# Fitting a nanobody to an aromatic site on an Aha1-like protein

A tryptophan sits on one of the target's strands, amid a cluster of phenylalanines bordered by acidic loops. The target is the Activator of Hsp90 ATPase homologue 1/2-like C-terminal domain-containing protein from Corynebacterium callunae, and the binder is a 126-residue nanobody.

Target sequence: MPSEFSTSTFGFIARPPADVYEAIANPEQLSRYFTTGGARGRLISGDTVTWDFADFPGAFPVQVVQATEAEKIELLWGEEGDLHTVTFEFAPIDEKTRTKLTITESLAGIWHQPA

Starting nanobody: QVQLQESGGGLVQAGGSLRLSCAASGNIFLINVMGWYRQAPGKERELVASITSSGSTKYADSVKGRFTISRDNAKNTVYLQMNSLKPEDTAVYYCAAERYRPRFTGFEWVPEETYWGQGTQVTVSS

Folding the sequences together gives this model.
């Protein structure tokens, strides 16, 4: 089977970009739908935060490469030599009443090292 | 890459017991399910027992009450205690380890890869 090295999707959310951003960056909100074992730390550029999942217990460290309010979040996770980049982009539409959320996942080396 | 080292197989008389061990090494990050499968000659490989990192277990109906799976997360080792063995338990037993990853496009966990041991023979004589 071929390995996936990059994938991207987008969706439209009937909420302002700041609200959509907050649902990901705020550990209390994220823990309502994703980090079901809890989350420690708001997503802030340069920080490493810790996530936990009830069905897969144990610390899941996440590096926050970029966290620009209502605009973009870039994360790294995984093991050394096998890091994955995750990017969330929040584009305002309809005078900031709605958001186009684009999510991109890739292997860190492939995304950042064009030939 | 994950390596699985199995031990504890052998020849035993019906009604006897064996304990299988499987130690995982290498990149064990997100190895969230471990277990045992078996394959008898001419048959498909089938699940015997599995255990999650949180301790939840599953068993094949044919082994319930006789086999017990356990896990030592500190040693990354899974054990299968096999009691009241029957000739129909004769098979090659394979350790399996399943890696899961988050998929952020769906905020969900998905299986990524399954790693297999080389197998250990269990033979139960009548």
């Amino acid at each position: 089977m071929p390995s996936e090295f990059s994938t991207s999707t987008f969706g439209f959310i009937a909420r302002p970009p700041a609200d959509v951003y907050e649902a990901i960056a705020n550990p209390e909100q994220l823990s309502r739908y994703f980090t079901t074992g809890g989350a420690r730390g708001r997503l802030i550029s340069g920080d490493t935060v810790t996530w936990d999942f009830a069905d897969f217990p144990g610390a899941f460290p996440v590096q926050v490469v970029q966290a620009t309010e209502a605009e973009k979040i870039e994360l790294l996770w995984g093991e050394e030599g096998d890091l994955h980049t995750v990017t969330f982009e929040f584009a305002p539409i309809d005078e900031k009443t709605r958001t186009k959320l684009t999510i991109t996942e890739s292997l860190a080396g492939i995304w950042h090292q064009p030939a | 890459q994950v390596q699985l080292q199995e031990s504890g197989g052998g020849l035993v008389q019906a009604g006897g017991s064996l304990r299988l061990s499987c130690a995982a090494s290498g990149n064990i990050f997100l190895i969230n399910v471990m277990g045992w499968y078996r394959q008898a000659p001419g048959k498909e490989r089938e699940l015997v027992a599995s255990i999650t990192s949180s301790g939840s277990t599953k068993y094949a109906d044919s082994v319930k009450g006789r086999f017990t799976i356990s896990r030592d997360n500190a040693k990354n080792t899974v054990y299968l205690q096999m009691n009241s063995l029957k000739p129909e338990d004769t098979a090659v037993y394979y350790c399996a380890a399943e890696r899961y990853r988050p998929r952020f496009t769906g905020f969900e966990w998905v299986p990524e890869e399954t790693y297999w041991g080389q197998g250990t023979q269990v033979t139960v004589s009548s």

Every structure and binding outcome here is predicted by computation, and none is measured. Each trial applies mutations chosen by a script to the working design, the best one so far. Numbering runs sequentially along each chain and follows no antibody scheme.

## The long CDR3 loop

Q: What does E to I at binder position 108 do?

A: It is predicted to be harmful. E108 only grazes target F34, yet the isoleucine variant cannot be placed on the target with confidence. So faint a contact does not explain the loss, and the working design keeps E108.

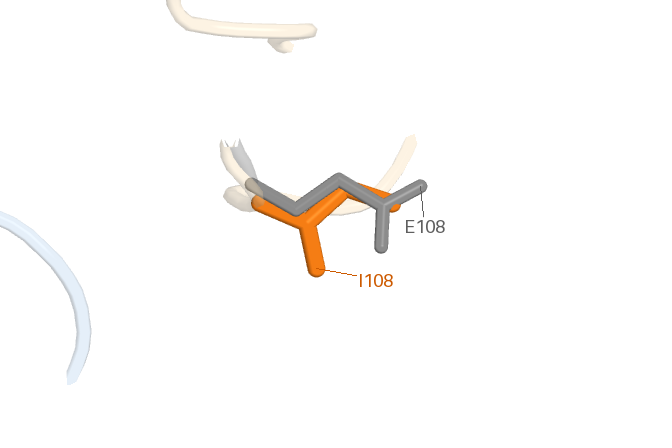
E to I at position 108, with the old side chain gray and the new one orange; target residues, blue when shown, are too distant to appear. Throughout, dashed lines are the polar contacts of just the one model drawn; the text follows the consensus of the predictions, so the two can differ.

Q: How does P to R at position 102 fare?

A: It comes out behind in the prediction. Binder P102 rests against target F60 and W77, while the arginine variant has no reliable pose. A compact ring that restrains the backbone probably suits these aromatics better than a long, charged chain. P102 stays.

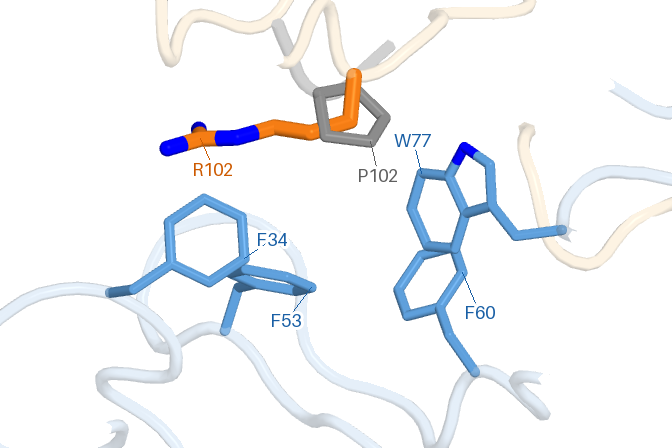
P to R at position 102, with target F34, F53, F60 and W77.

Q: What about F to P at position 104?

A: This is a predicted loss. Binder F104 nestles among target F34, W51, W77 and V86 and makes a backbone hydrogen bond to target E105. With proline, placement becomes uncertain, plausibly because it fills less space and constrains the backbone. F104 remains.

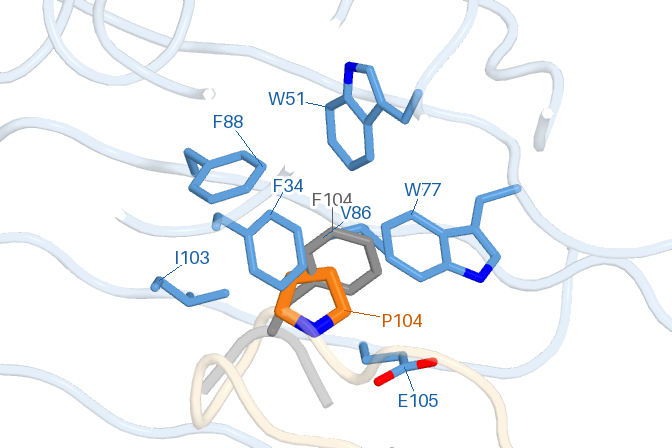
F to P at position 104, among target residues including F34, W51, W77 and E105.

Q: What happens with N to D at position 32, in CDR1, together with F to R at position 104?

A: The pair is expected to reduce affinity and is dropped. Binder N32 lies against target F56, and F104 occupies the aromatic pocket; the variant's contacts cannot be trusted. Burying arginine could be costly, as could bringing aspartate near target D55, but the effects cannot be separated.

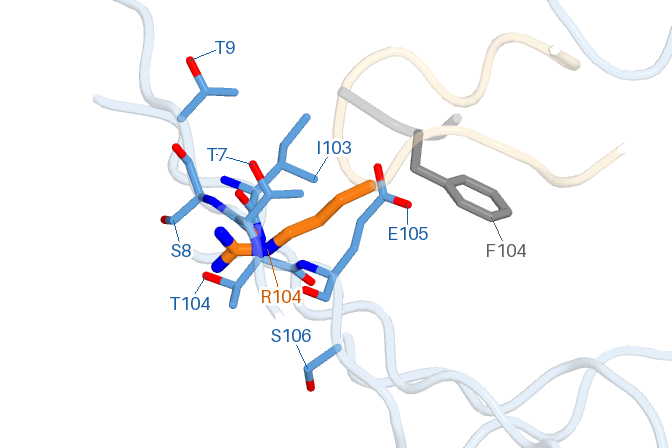
F to R at position 104, overlaid on the earlier design's pose, with target residues including T9, I103 and E105.

Q: Does F to L at position 107 change anything?

A: Yes, it is predicted to be harmful. Binder F107 meets target Y33 and F34 on a helix, and F88 and I103 on strands. The leucine variant finds no convincing fit, suggesting that size and shape matter along with hydrophobicity. F107 is retained.

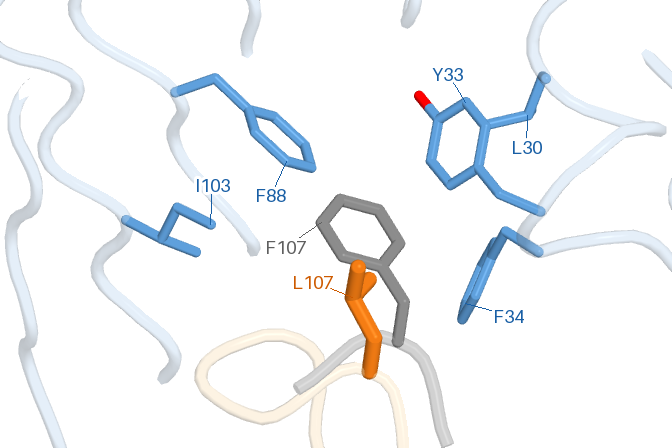
F to L at position 107, with target L30, Y33, F34, F88 and I103.

Q: And P to E at position 102?

A: The prediction puts it behind, so proline stays. The contacts with target F60 and W77 give way to an uncertain pose. Since both charges fare poorly here, the likelier problem is losing proline's shape or nonpolar surface.

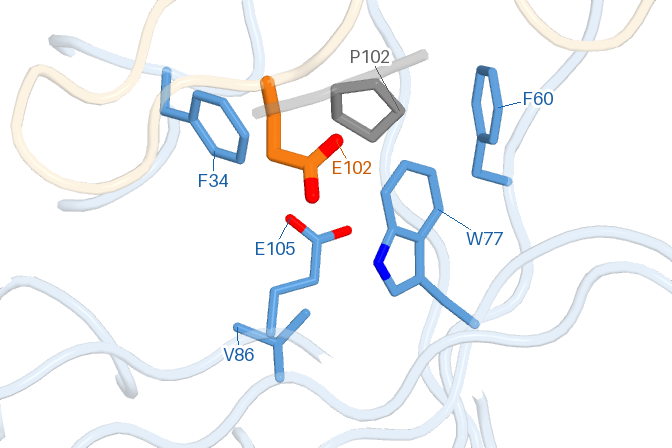
P to E at position 102, with target F34, F60, W77, V86 and E105.

Q: What follows from Y to L at position 100?

A: Affinity is expected to fall. Binder Y100 leans on F56 in a target loop, and leucine leaves the complex without a dependable arrangement. The broad ring may cover F56 better. The working design is still the starting sequence.

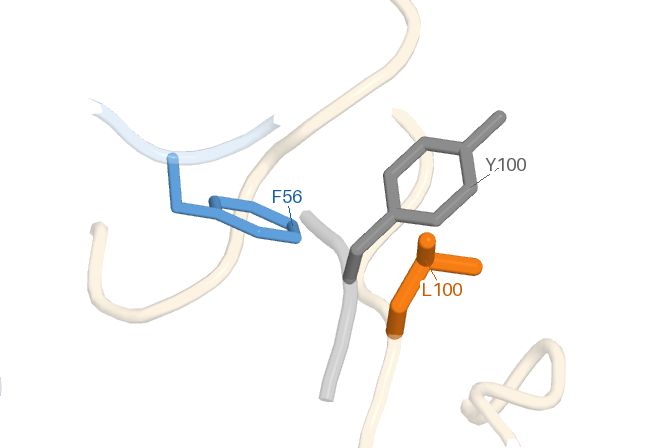
Y to L at position 100, beside target F56.

## CDR2 and the loop around target D55

Q: How does S to G at binder position 53 turn out?

A: It is a predicted gain, and G53 joins the working design. Serine only brushes target F56 and P57, whereas glycine forms a backbone-to-backbone hydrogen bond with target D55. Removing the side chain may let the main chains approach. Elsewhere, binder framework residue N73 reaches target P57 and binder F107 reaches target I24, while binder R101 loses its salt bridge to target E105.

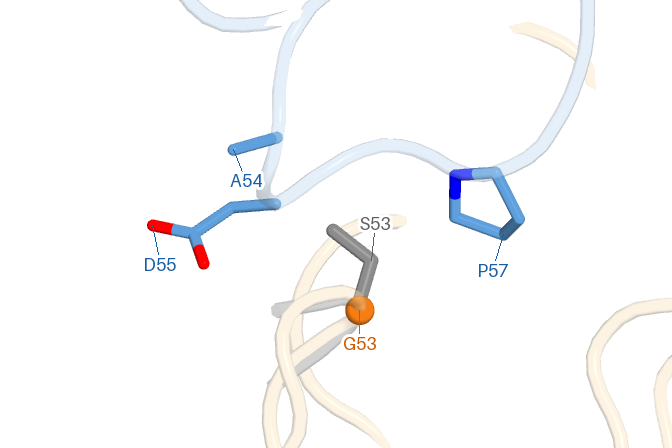
S to G at position 53, with the old binder overlaid on the new pose beside target A54, D55 and P57.

## CDR1 and CDR3 across the site

Q: What is the effect of R to L at position 99, in CDR3?

A: It is expected to reduce affinity. In the working design, R99 forms salt bridges with target loop residues E79 and D82. Leucine cannot pair with these acids, which may explain why its variant has no trustworthy pose. R99 is kept.

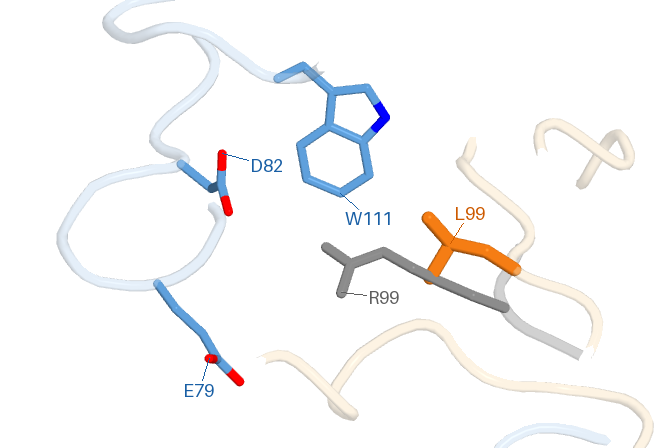
R to L at position 99, with target E79, D82 and W111.

Q: What if CDR1 takes both F to W at position 29 and N to F at position 32?

A: The result is a large predicted loss, and neither is carried forward. Binder F29 contacts target F60, P61 and W77, while N32 touches target D55 and F56. The variant cannot be positioned reliably. The bigger rings may crowd the interface, though either mutation could be responsible.

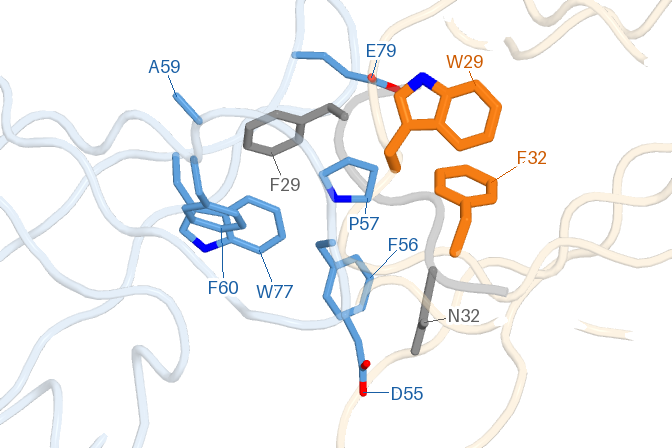
F to W at position 29 and N to F at position 32, overlaid on the earlier pose, with target residues including D55, F56, F60 and W77.

Q: Where does E to L at position 108 land?

A: Far behind in the prediction, so E108 stays. Its light touch on target F34 again offers little explanation, and the variant's placement is unresolved. With isoleucine and leucine both disfavored, glutamate may help by facing water or supporting the loop's shape.

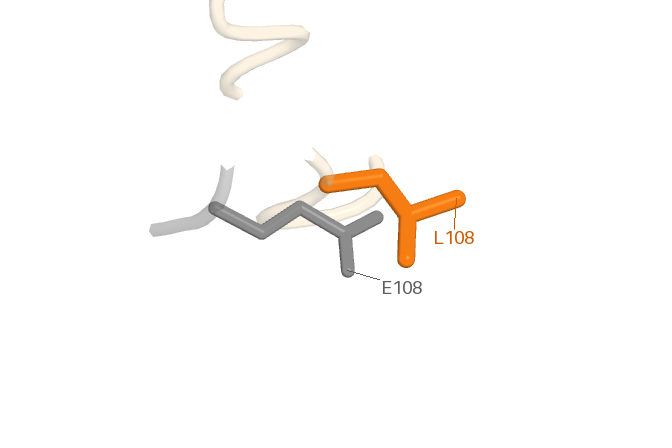
E to L at position 108, with no target residue near enough to draw.

Q: How about N to Y at position 32 with F to Y at position 107?

A: Together they are predicted to be very harmful and are discarded. Binder N32 adjoins target D55 and F56, and F107 sits among target I24, Y33, F34 and F88. No clear pose emerges afterward. A buried hydroxyl at 107, extra bulk at 32, or both could be the cause.

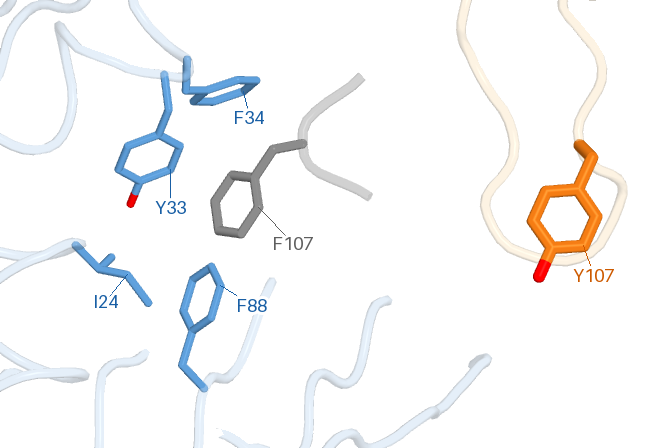
F to Y at position 107, overlaid on the earlier pose, with target I24, Y33, F34 and F88.

Q: What comes of L to R at binder position 30 with F to W at position 104?

A: The pair is predicted to be helpful, and both enter the working design. R30 keeps leucine's contacts with target F60 and W77 and adds a salt bridge to target D82. W104 touches the same pocket residues as phenylalanine, perhaps filling the space better, and hydrogen-bonds to target E105. Neither mutation can be credited alone. Meanwhile, binder G53 loses its bond to target D55, and binder T105 loses contact with target I103.

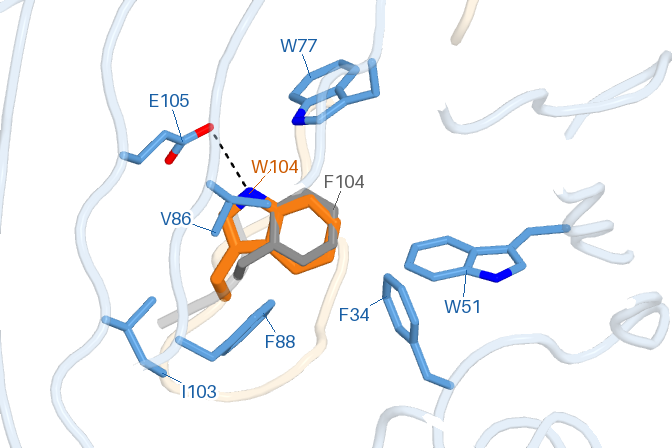
F to W at position 104, among target residues including F34, W51, W77, F88 and E105.

Q: What does N to K at position 32 do on its own?

A: It is expected to enhance affinity greatly, and K32 is adopted. Like asparagine, lysine lies against target D55 and F56. The new contacts appear in CDR2, where T52 meets target D55 and G53 regains its backbone bond to it. A flexible, positive side chain may suit this acidic loop, although no salt bridge is modelled for K32. That would fit the losses with aspartate, phenylalanine and tyrosine here, but each of those came with a second mutation.

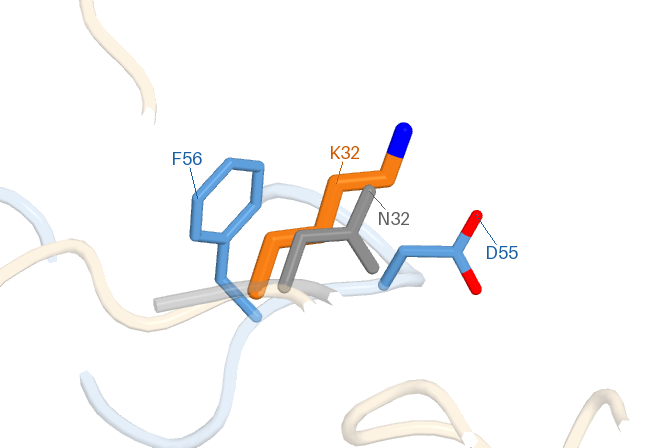
N to K at position 32, beside target D55 and F56.

Q: How does W to L at position 109, in CDR3, compare?

A: It comes out far behind in the prediction. Binder W109 spans target F53, F56 and F60, whereas leucine holds no consistent target contact, probably because it is too small. Binder W104 picks up target I103, but binder F107 loses target L30. W109 stays.

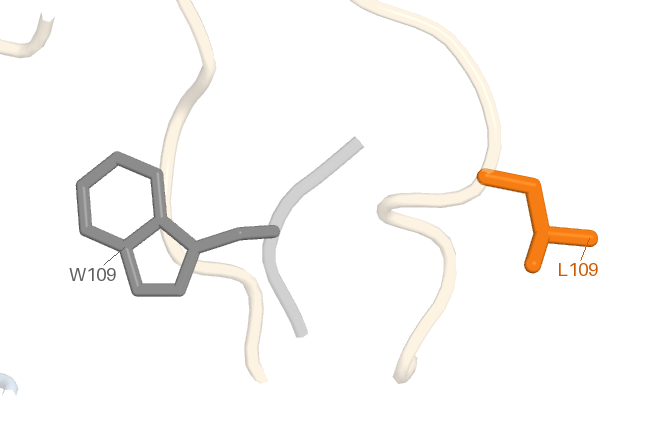
W to L at position 109, with the old binder overlaid on the new pose and no target residue near enough to draw.

## The whole interface

The best design combines L to R at position 30, N to K at position 32, S to G at position 53 and F to W at position 104. It comes out far ahead of the start in the prediction, with a confidently modelled interface.

Final nanobody: QVQLQESGGGLVQAGGSLRLSCAASGNIFRIKVMGWYRQAPGKERELVASITGSGSTKYADSVKGRFTISRDNAKNTVYLQMNSLKPEDTAVYYCAAERYRPRWTGFEWVPEETYWGQGTQVTVSS

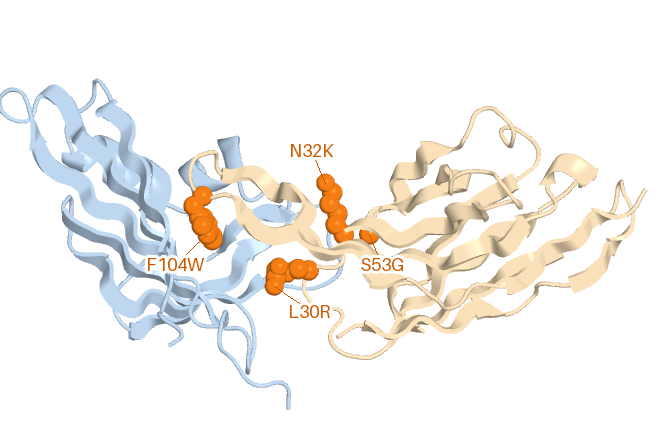
The final complex, with the target pale blue, the binder pale orange and side chains that differ from the start as orange spheres.

The predictions favor a binder that meets this target's aromatics with rings of its own. In CDR3, that means a large aromatic at 104 for the pocket around target W51 and W77, phenylalanine at 107 against target Y33 and F34, and tryptophan at 109 across target F53, F56 and F60. Binder Y100 and P102 extend this surface, as does F29 in CDR1.

At the acidic rim, the favored design has lysine at 32 and glycine at 53 beside target D55, and arginine at 30, tested only alongside W104, near target D82. It also retains R99 and E108, though neither is among the final contacts. The predictions argue against shrinking the CDR3 aromatics, putting a charge at 102, or replacing the charges at 99 and 108 with aliphatic side chains.